The starting design was a nanobody of 119 residues, set against a phage head-tail joining protein from Paracoccaceae, or possibly one domain of it.

Target: MGLREIATRLIGTHGRAVTVQREPPGTPDGYGGVNPGTWTDYPATAATTLFDEELAAIAGGLMEAGDLRLCVAAEGLAITPEVGDRVVAEGETYRVIRVTTHGTDGSAAYYELQVRRDPVA

Starting nanobody: QVQLVESGGGLVQAGGSLRLSCTASGRTSSIYAMAWFRQAPGKEREFLATVSWDDGSTYYMDSVKGRFTISRDKGKNTVYLQMDSLKPEDTAVYYCTALRLGLRIELYWGQGTQVTVSS

Co-folded model of the target and the binder:
Amino acid sequence: MGLREIATRLIGTHGRAVTVQREPPGTPDGYGGVNPGTWTDYPATAATTLFDEELAAIAGGLMEAGDLRLCVAAEGLAITPEVGDRVVAEGETYRVIRVTTHGTDGSAAYYELQVRRDPVA
Amino acid sequence: QVQLVESGGGLVQAGGSLRLSCTASGRTSSIYAMAWFRQAPGKEREFLATVSWDDGSTYYMDSVKGRFTISRDKGKNTVYLQMDSLKPEDTAVYYCTALRLGLRIELYWGQGTQVTVSS
Repeated sequence: MGLREIATRLIGTHGRAVTVQREPPGTPDGYGGVNPGTWTDYPATAATTLFDEELAAIAGGLMEAGDLRLCVAAEGLAITPEVGDRVVAEGETYRVIRVTTHGTDGSAAYYELQVRRDPVA
Repeated sequence: QVQLVESGGGLVQAGGSLRLSCTASGRTSSIYAMAWFRQAPGKEREFLATVSWDDGSTYYMDSVKGRFTISRDKGKNTVYLQMDSLKPEDTAVYYCTALRLGLRIELYWGQGTQVTVSS
């Protein structure tokens, strides 16, 4: 078993089901405005991890109280998460603030997301 | 950056028990989960059980459920595998692993400890 296979198993075993959501571009309404797109749901499995001192120092200027770090398994997720996406976890909606892709040889193993509570969602 | 050292292997009669230990040292603060694998001669390495480092929740493969118990002691940075009702087919080298979810995903392996179960 390689790194990706074992990571997927352990994150999948101990992780939680979450939903990554993406808003597509709006469509023109014929009057100079746009009809907003519908958010599309992408199921995923995520581990919540604590920031260690090294990670906290890197994120320190961008962190706010209540922000979470999610490690989302790349296998089984149909999109690459981006800043501006949402994540729904345990009934709460979060906005993705930062994305870091972790993997080997150009393949993603997991995505590290910094997410922030999004009360207007 | 993480070293894992297994201990507790040995020779035991069928029906007996052993307790394996695996102690992590080095950069352990981002350990997400630890797991036990085994490899019998001529066979592929087999996943057995895993424990979440944060909350201690566990998962077992059916082949060992009810006979093996994984647990951890965060204060000692140690994971355990209590093996009961051992069978000759449990004979293998047992490996501890740690998955660290820092800036990079990192997987660490111990050197292994031999368990031999005689009839």

All structures and outcomes here were computed by a predictive model, and none has been tested experimentally. Numbering runs sequentially along each chain, without an antibody scheme.

The nanobody lay along the target's first helix. Its framework residues Phe37, Phe47 and Trp109, with Leu99 and Leu107 of CDR3, covered the target from Met1 to Leu10. At the helix's far end, the binder's Tyr32, Thr50 and Ser52 gathered around the target's His14, with Tyr59 against the target's Thr13.

The middle of CDR3 reached across to the target's strands, hydrogen bonding through its backbone to Arg69, and on to a second helix carrying Leu55 and Ile58. The binder's Arg27, Ser30 and Arg100 added polar contacts with the target's Asp52. This design was our first lead.

## Trial 1: position 103

We begin in the binder's CDR3, where Leu103→Phe made no real difference to the prediction. Leucine had rested against the target's Leu55 and Ile58, and phenylalanine did the same. This hydrophobic patch apparently accepted either shape, and the lead kept leucine.

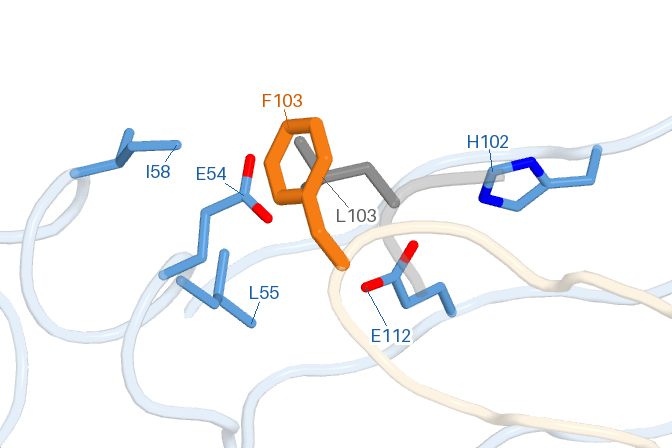
Leu103→Phe near the target's Glu54, Leu55 and Ile58, with the old side chain gray, the new one orange and target residues blue. Each close-up shows one of several predicted models, with close polar atoms joined by dashes; the text counts only contacts that most of the models share.

## Trial 2: position 102

Next door, Gly102→Asp brought a large predicted loss. Glycine's backbone had hydrogen bonded to the target's Arg69, while the variant could not be placed with confidence. An acid might seem a natural partner for arginine, but it may have crowded the loop or been repelled by the target's nearby Asp52.

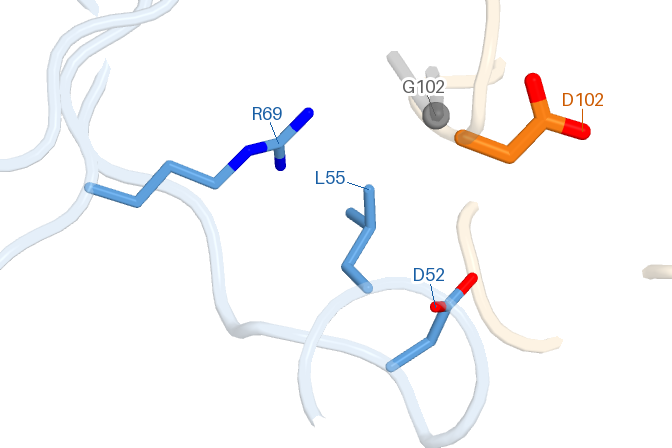
Gly102→Asp, laid onto the earlier pose, with the target's Asp52, Leu55 and Arg69.

## Trial 3: position 52

With Ser52→Tyr in the binder's CDR2, the design came out far behind in the prediction. The small serine had sat against the target's His14, and with tyrosine no reliable pose emerged. There was probably too little room for a ring so close to the helix.

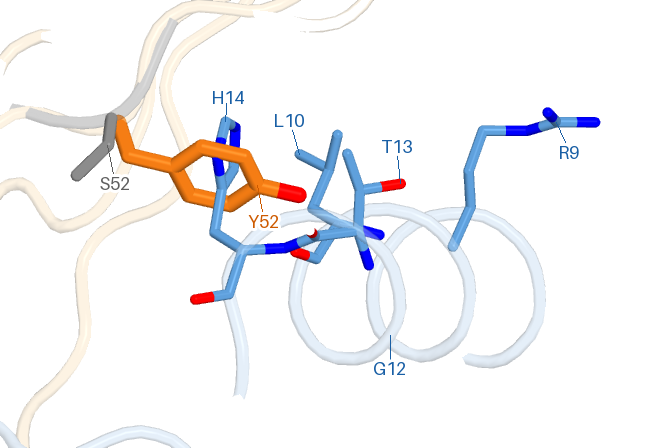
Ser52→Tyr, laid onto the earlier pose, with the target's Leu10, Thr13 and His14.

## Trial 4: position 103

Leu103→Trp gave a predicted loss. Leucine's contacts with the target's Leu55 and Ile58 gave way to an uncertain placement of the whole binder. Since phenylalanine had been tolerated, the larger double ring may have exceeded the space available. The starting design remained the current lead.

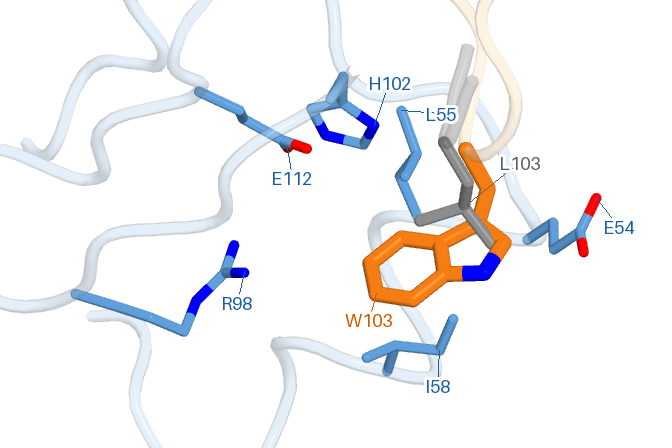
Leu103→Trp, laid onto the earlier pose, with the target's Glu54, Leu55 and Ile58.

## Trial 5: position 32

In CDR1, Tyr32→Phe came out ahead in the prediction and became the current lead. Both rings lay against the target's Ile11, His14 and Ala47. Removing the hydroxyl cost a hydrogen bond to the backbone of His14, and the binder's Thr50 also lost touch with the target's Thr13.

So lost contacts alone don't explain the gain. Perhaps, in this largely nonpolar spot, the hydrogen bond never repaid the cost of taking the hydroxyl out of water.

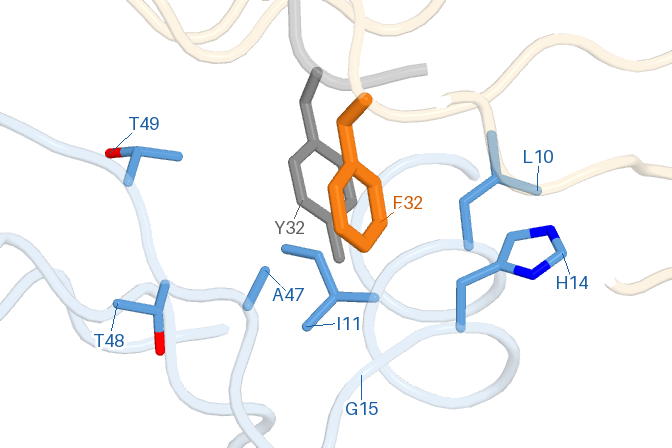
Tyr32→Phe among the target's Ile11, His14, Gly15 and Ala47.

## Trial 6: position 102

Gly102→Val was a predicted loss, and was dropped. Valine kept the backbone hydrogen bond to the target's Arg69, and the binder's Leu103 formed one too. However, Leu103 slipped off the target's Glu54, and the binder's Phe37 off Met1. Taken with the aspartate result, this suggests the loop sat best with glycine's compactness and flexibility.

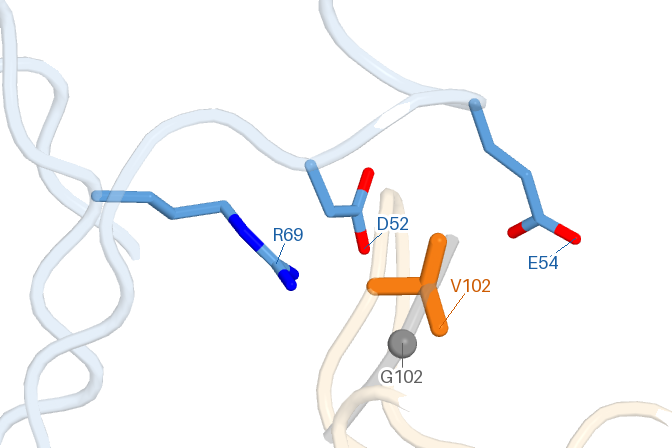
Gly102→Val beside the target's Asp52, Glu54 and Arg69.

## Trial 7: position 105

The prediction stayed essentially level after Ile105→Thr. Isoleucine had leaned on the target's Tyr110. Threonine kept that contact and hydrogen bonded to both Tyr110 and Arg69, while the binder's Leu103 backbone also reached Arg69. The new bonds may only have replaced ones to water, and the lead kept isoleucine.

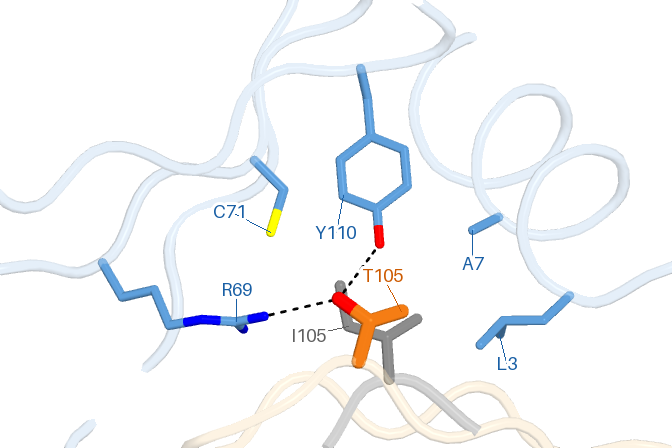
Ile105→Thr with the target's Arg69, Cys71 and Tyr110.

## Trial 8: positions 99 and 107

Leu99→Tyr and Leu107→His together produced a large predicted loss. The binder's Leu99 had covered the target's Ala7 and Leu10, and Leu107 its Leu3 and Ile6. The variant had no dependable pose. Rigid, more polar rings plausibly suit this greasy helix face poorly, though we cannot divide the blame between them.

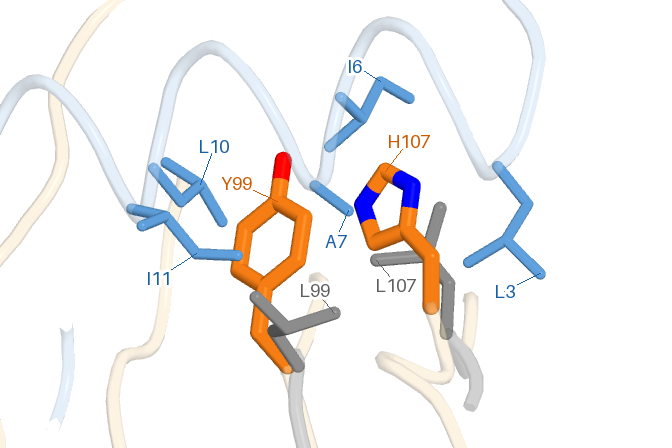
Leu99→Tyr and Leu107→His, laid onto the earlier pose, with the target's Leu3, Ile6, Ala7 and Leu10.

## Trial 9: positions 59 and 101

Pairing Tyr59→Thr with Leu101→Tyr left the design far behind in the prediction. The binder's Tyr59 had touched the target's Thr13, while Leu101 met Thr49 and bonded through its backbone to Arg69. Afterwards the model found no convincing placement. Shortening one side chain could have opened a gap, or enlarging the other could have displaced CDR3.

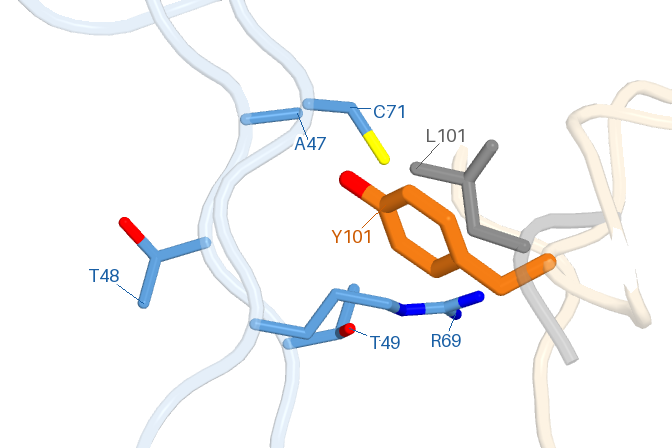
Leu101→Tyr, laid onto the earlier pose, with the target's Thr49, Arg69 and Cys71.

## Trial 10: positions 32 and 52

For Phe32→Leu with Ser52→Thr, the result was a large predicted loss. Both original residues had touched the target's His14, with phenylalanine also spanning Ile11 and Ala47, and the new pose was unreliable. Leucine lacks the flat ring and threonine adds a branch, so either might have spoiled a close fit.

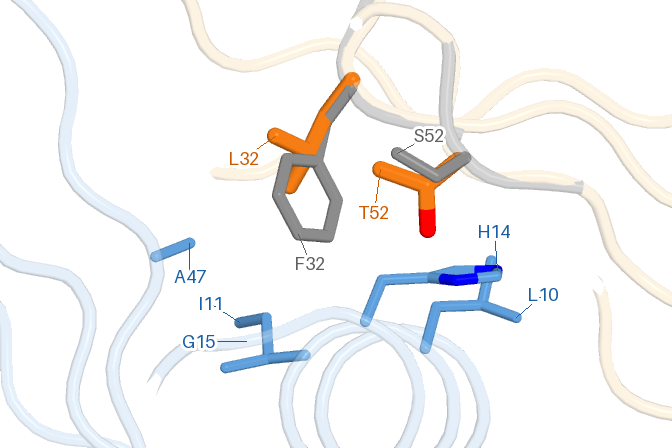
Phe32→Leu and Ser52→Thr, laid onto the earlier pose, with the target's Ile11, His14 and Ala47.

## Trial 11: position 33

Ala33→Leu fell far behind in the prediction. The binder's alanine had only grazed the target's Leu10 and His14, which might suggest a space waiting to be filled. With leucine, though, the binder could not be confidently positioned, so that space was probably too small.

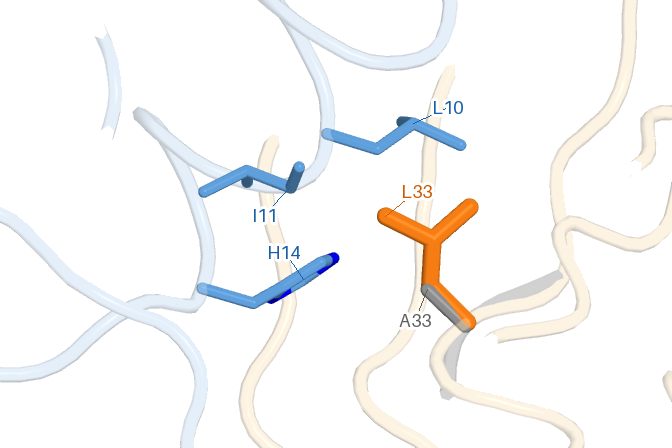
Ala33→Leu, laid onto the earlier pose, with the target's Leu10, Ile11 and His14.

## Trial 12: positions 32 and 50

A large predicted loss followed Phe32→Glu and Thr50→Leu. The binder's Thr50 had touched the target's Leu10 and hydrogen bonded to His14, while Phe32 covered Ile11, His14 and Ala47. No trustworthy pose remained. The swaps put a charge at a largely nonpolar site and removed a bonding hydroxyl, and either could have been responsible.

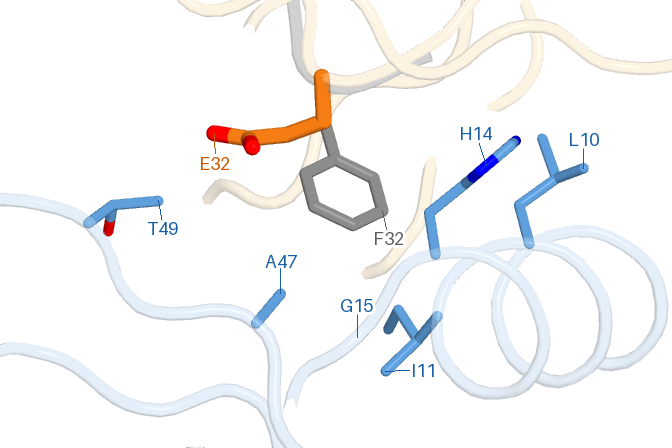
Phe32→Glu, laid onto the earlier pose, with the target's Ile11, His14 and Ala47.

## Trial 13: position 99

On its own, Leu99→Ala caused a large predicted loss. Leucine had reached the target's Ala7 and Leu10, and trimming it to a methyl group left the pose in doubt. This single swap suggests that filling the space against the helix was central to the interface.

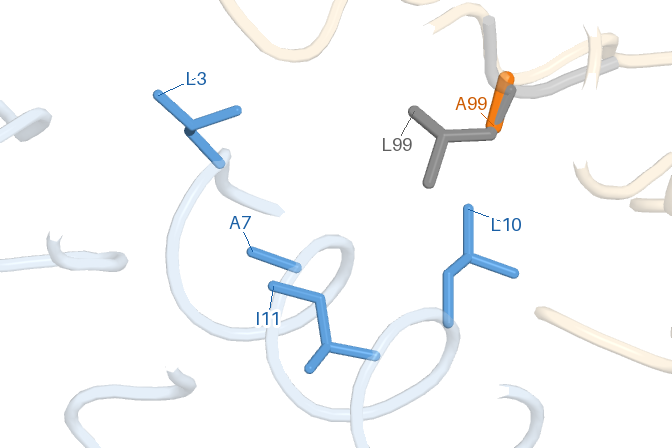
Leu99→Ala with the target's Leu3, Ala7, Leu10 and Ile11.

## Trial 14: positions 52 and 103

Ser52→Gly and Leu103→Pro together delivered a large predicted gain, and both passed into the current lead. Where serine had simply touched the target's His14, glycine hydrogen bonded to it through the backbone. The binder's Ser57 also bonded to His14, and Ala33 settled against the target's Leu10. In CDR3, proline kept leucine's contacts with the target's Glu54 and Ile58 but gave up Leu55.

Glycine may have let CDR2 approach the helix more closely, and proline may have steadied CDR3. Neither swap was tried alone, so the credit belongs to the pair.

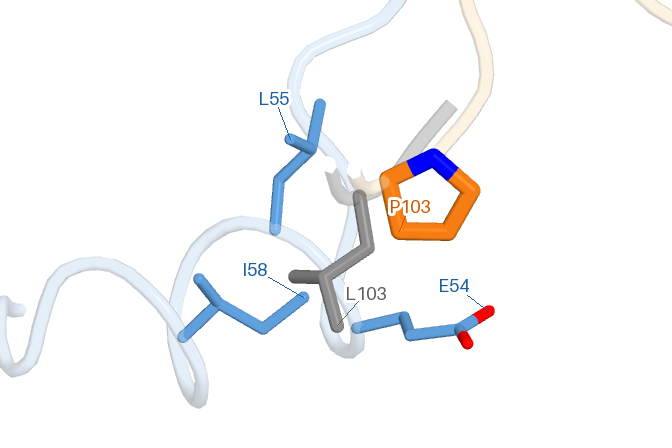
Leu103→Pro with the target's Glu54, Leu55 and Ile58.

## Trial 15: position 104

Arg104→Ile left the prediction about where it was. The binder's arginine had lain against the target's Ile58, which the shorter isoleucine only brushed. The binder's Leu101 also lost contact with the target's Thr49, and Ile105 with Cys71. Neither the charge nor those contacts seemed decisive, and the lead kept arginine.

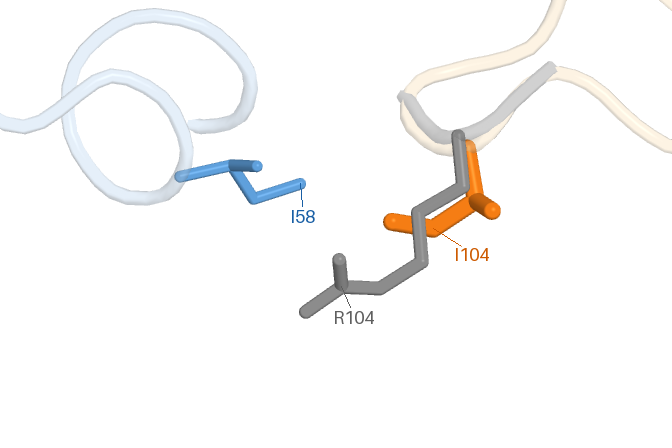
Arg104→Ile beside the target's Ile58.

## Trial 16: position 101

Leu101→Pro came out far behind in the prediction and was not kept. Proline retained the backbone bond to the target's Arg69 and touched Cys71 instead of Thr49. The binder's Ile105 moved from the target's Cys71 toward Leu3, and Gly102 lost its own bond to Arg69. Proline's ring restricts the backbone, and here it may have bent the loop away from its preferred fit.

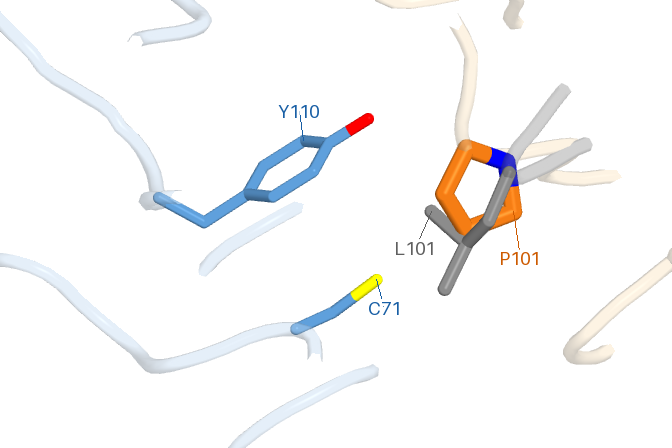
Leu101→Pro, with the old binder laid onto the new pose, near the target's Cys71 and Tyr110.

## Trial 17: positions 32 and 33

Phe32→Tyr with Ala33→Ser registered a large predicted loss, and the current lead stood. Tyrosine kept the ring's contacts and hydrogen bonded to the backbone of the target's Gly15, while serine only skimmed Leu10 and His14, where alanine had sat snugly. The binder's Leu107 lost the target's Leu3, though Pro103 gained Leu55. Added hydroxyls may be costly here, as trial 5 suggested, but these two were not tested separately on this lead.

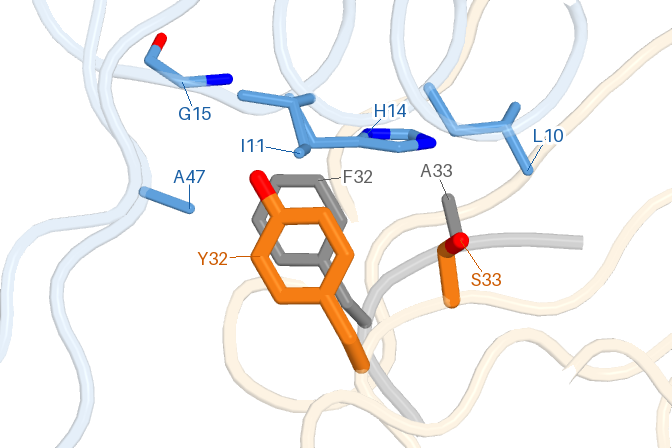
Phe32→Tyr and Ala33→Ser with the target's Leu10, Ile11, His14 and Gly15.

## What the predictions favor

The best design overall came from trial 14 and carried Tyr32→Phe, Ser52→Gly and Leu103→Pro. It finished far ahead of the start in the prediction, with a confidently modelled interface.

Final nanobody: QVQLVESGGGLVQAGGSLRLSCTASGRTSSIFAMAWFRQAPGKEREFLATVGWDDGSTYYMDSVKGRFTISRDKGKNTVYLQMDSLKPEDTAVYYCTALRLGPRIELYWGQGTQVTVSS

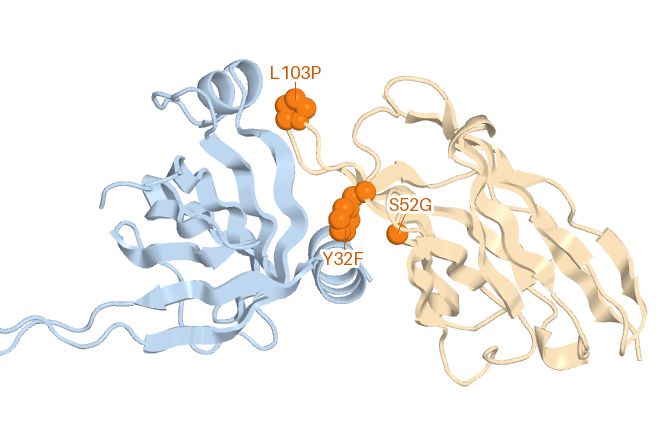
The whole final complex, with the target pale blue, the binder pale orange and the side chains that differ from the start as orange spheres.

So what does this target want? The predictions favor hydrophobic cover for its first helix, from Leu3 to Ile11. The binder's Leu99 had the clearest support there, flanked by Leu107 and the framework aromatics, though those aromatics were never varied.

Around the target's His14, they favor a plain aromatic ring at binder position 32 and small residues at 33 and 52, with hydrogen bonds from Thr50, Ser57 and the Gly52 backbone. At the target's Arg69, they favor backbone bonds from the binder's Leu101 and Gly102. Proline at binder position 103 did well in company with Gly52, while positions 104 and 105 each tolerated a change of polarity.

The predictions argue against bulk at binder positions 33 and 52, shrinking Leu99, proline at 101, replacing Gly102 and tryptophan at 103. Extra hydrogen bonds did not guarantee a predicted gain, and a close fit against the helix appeared to matter more.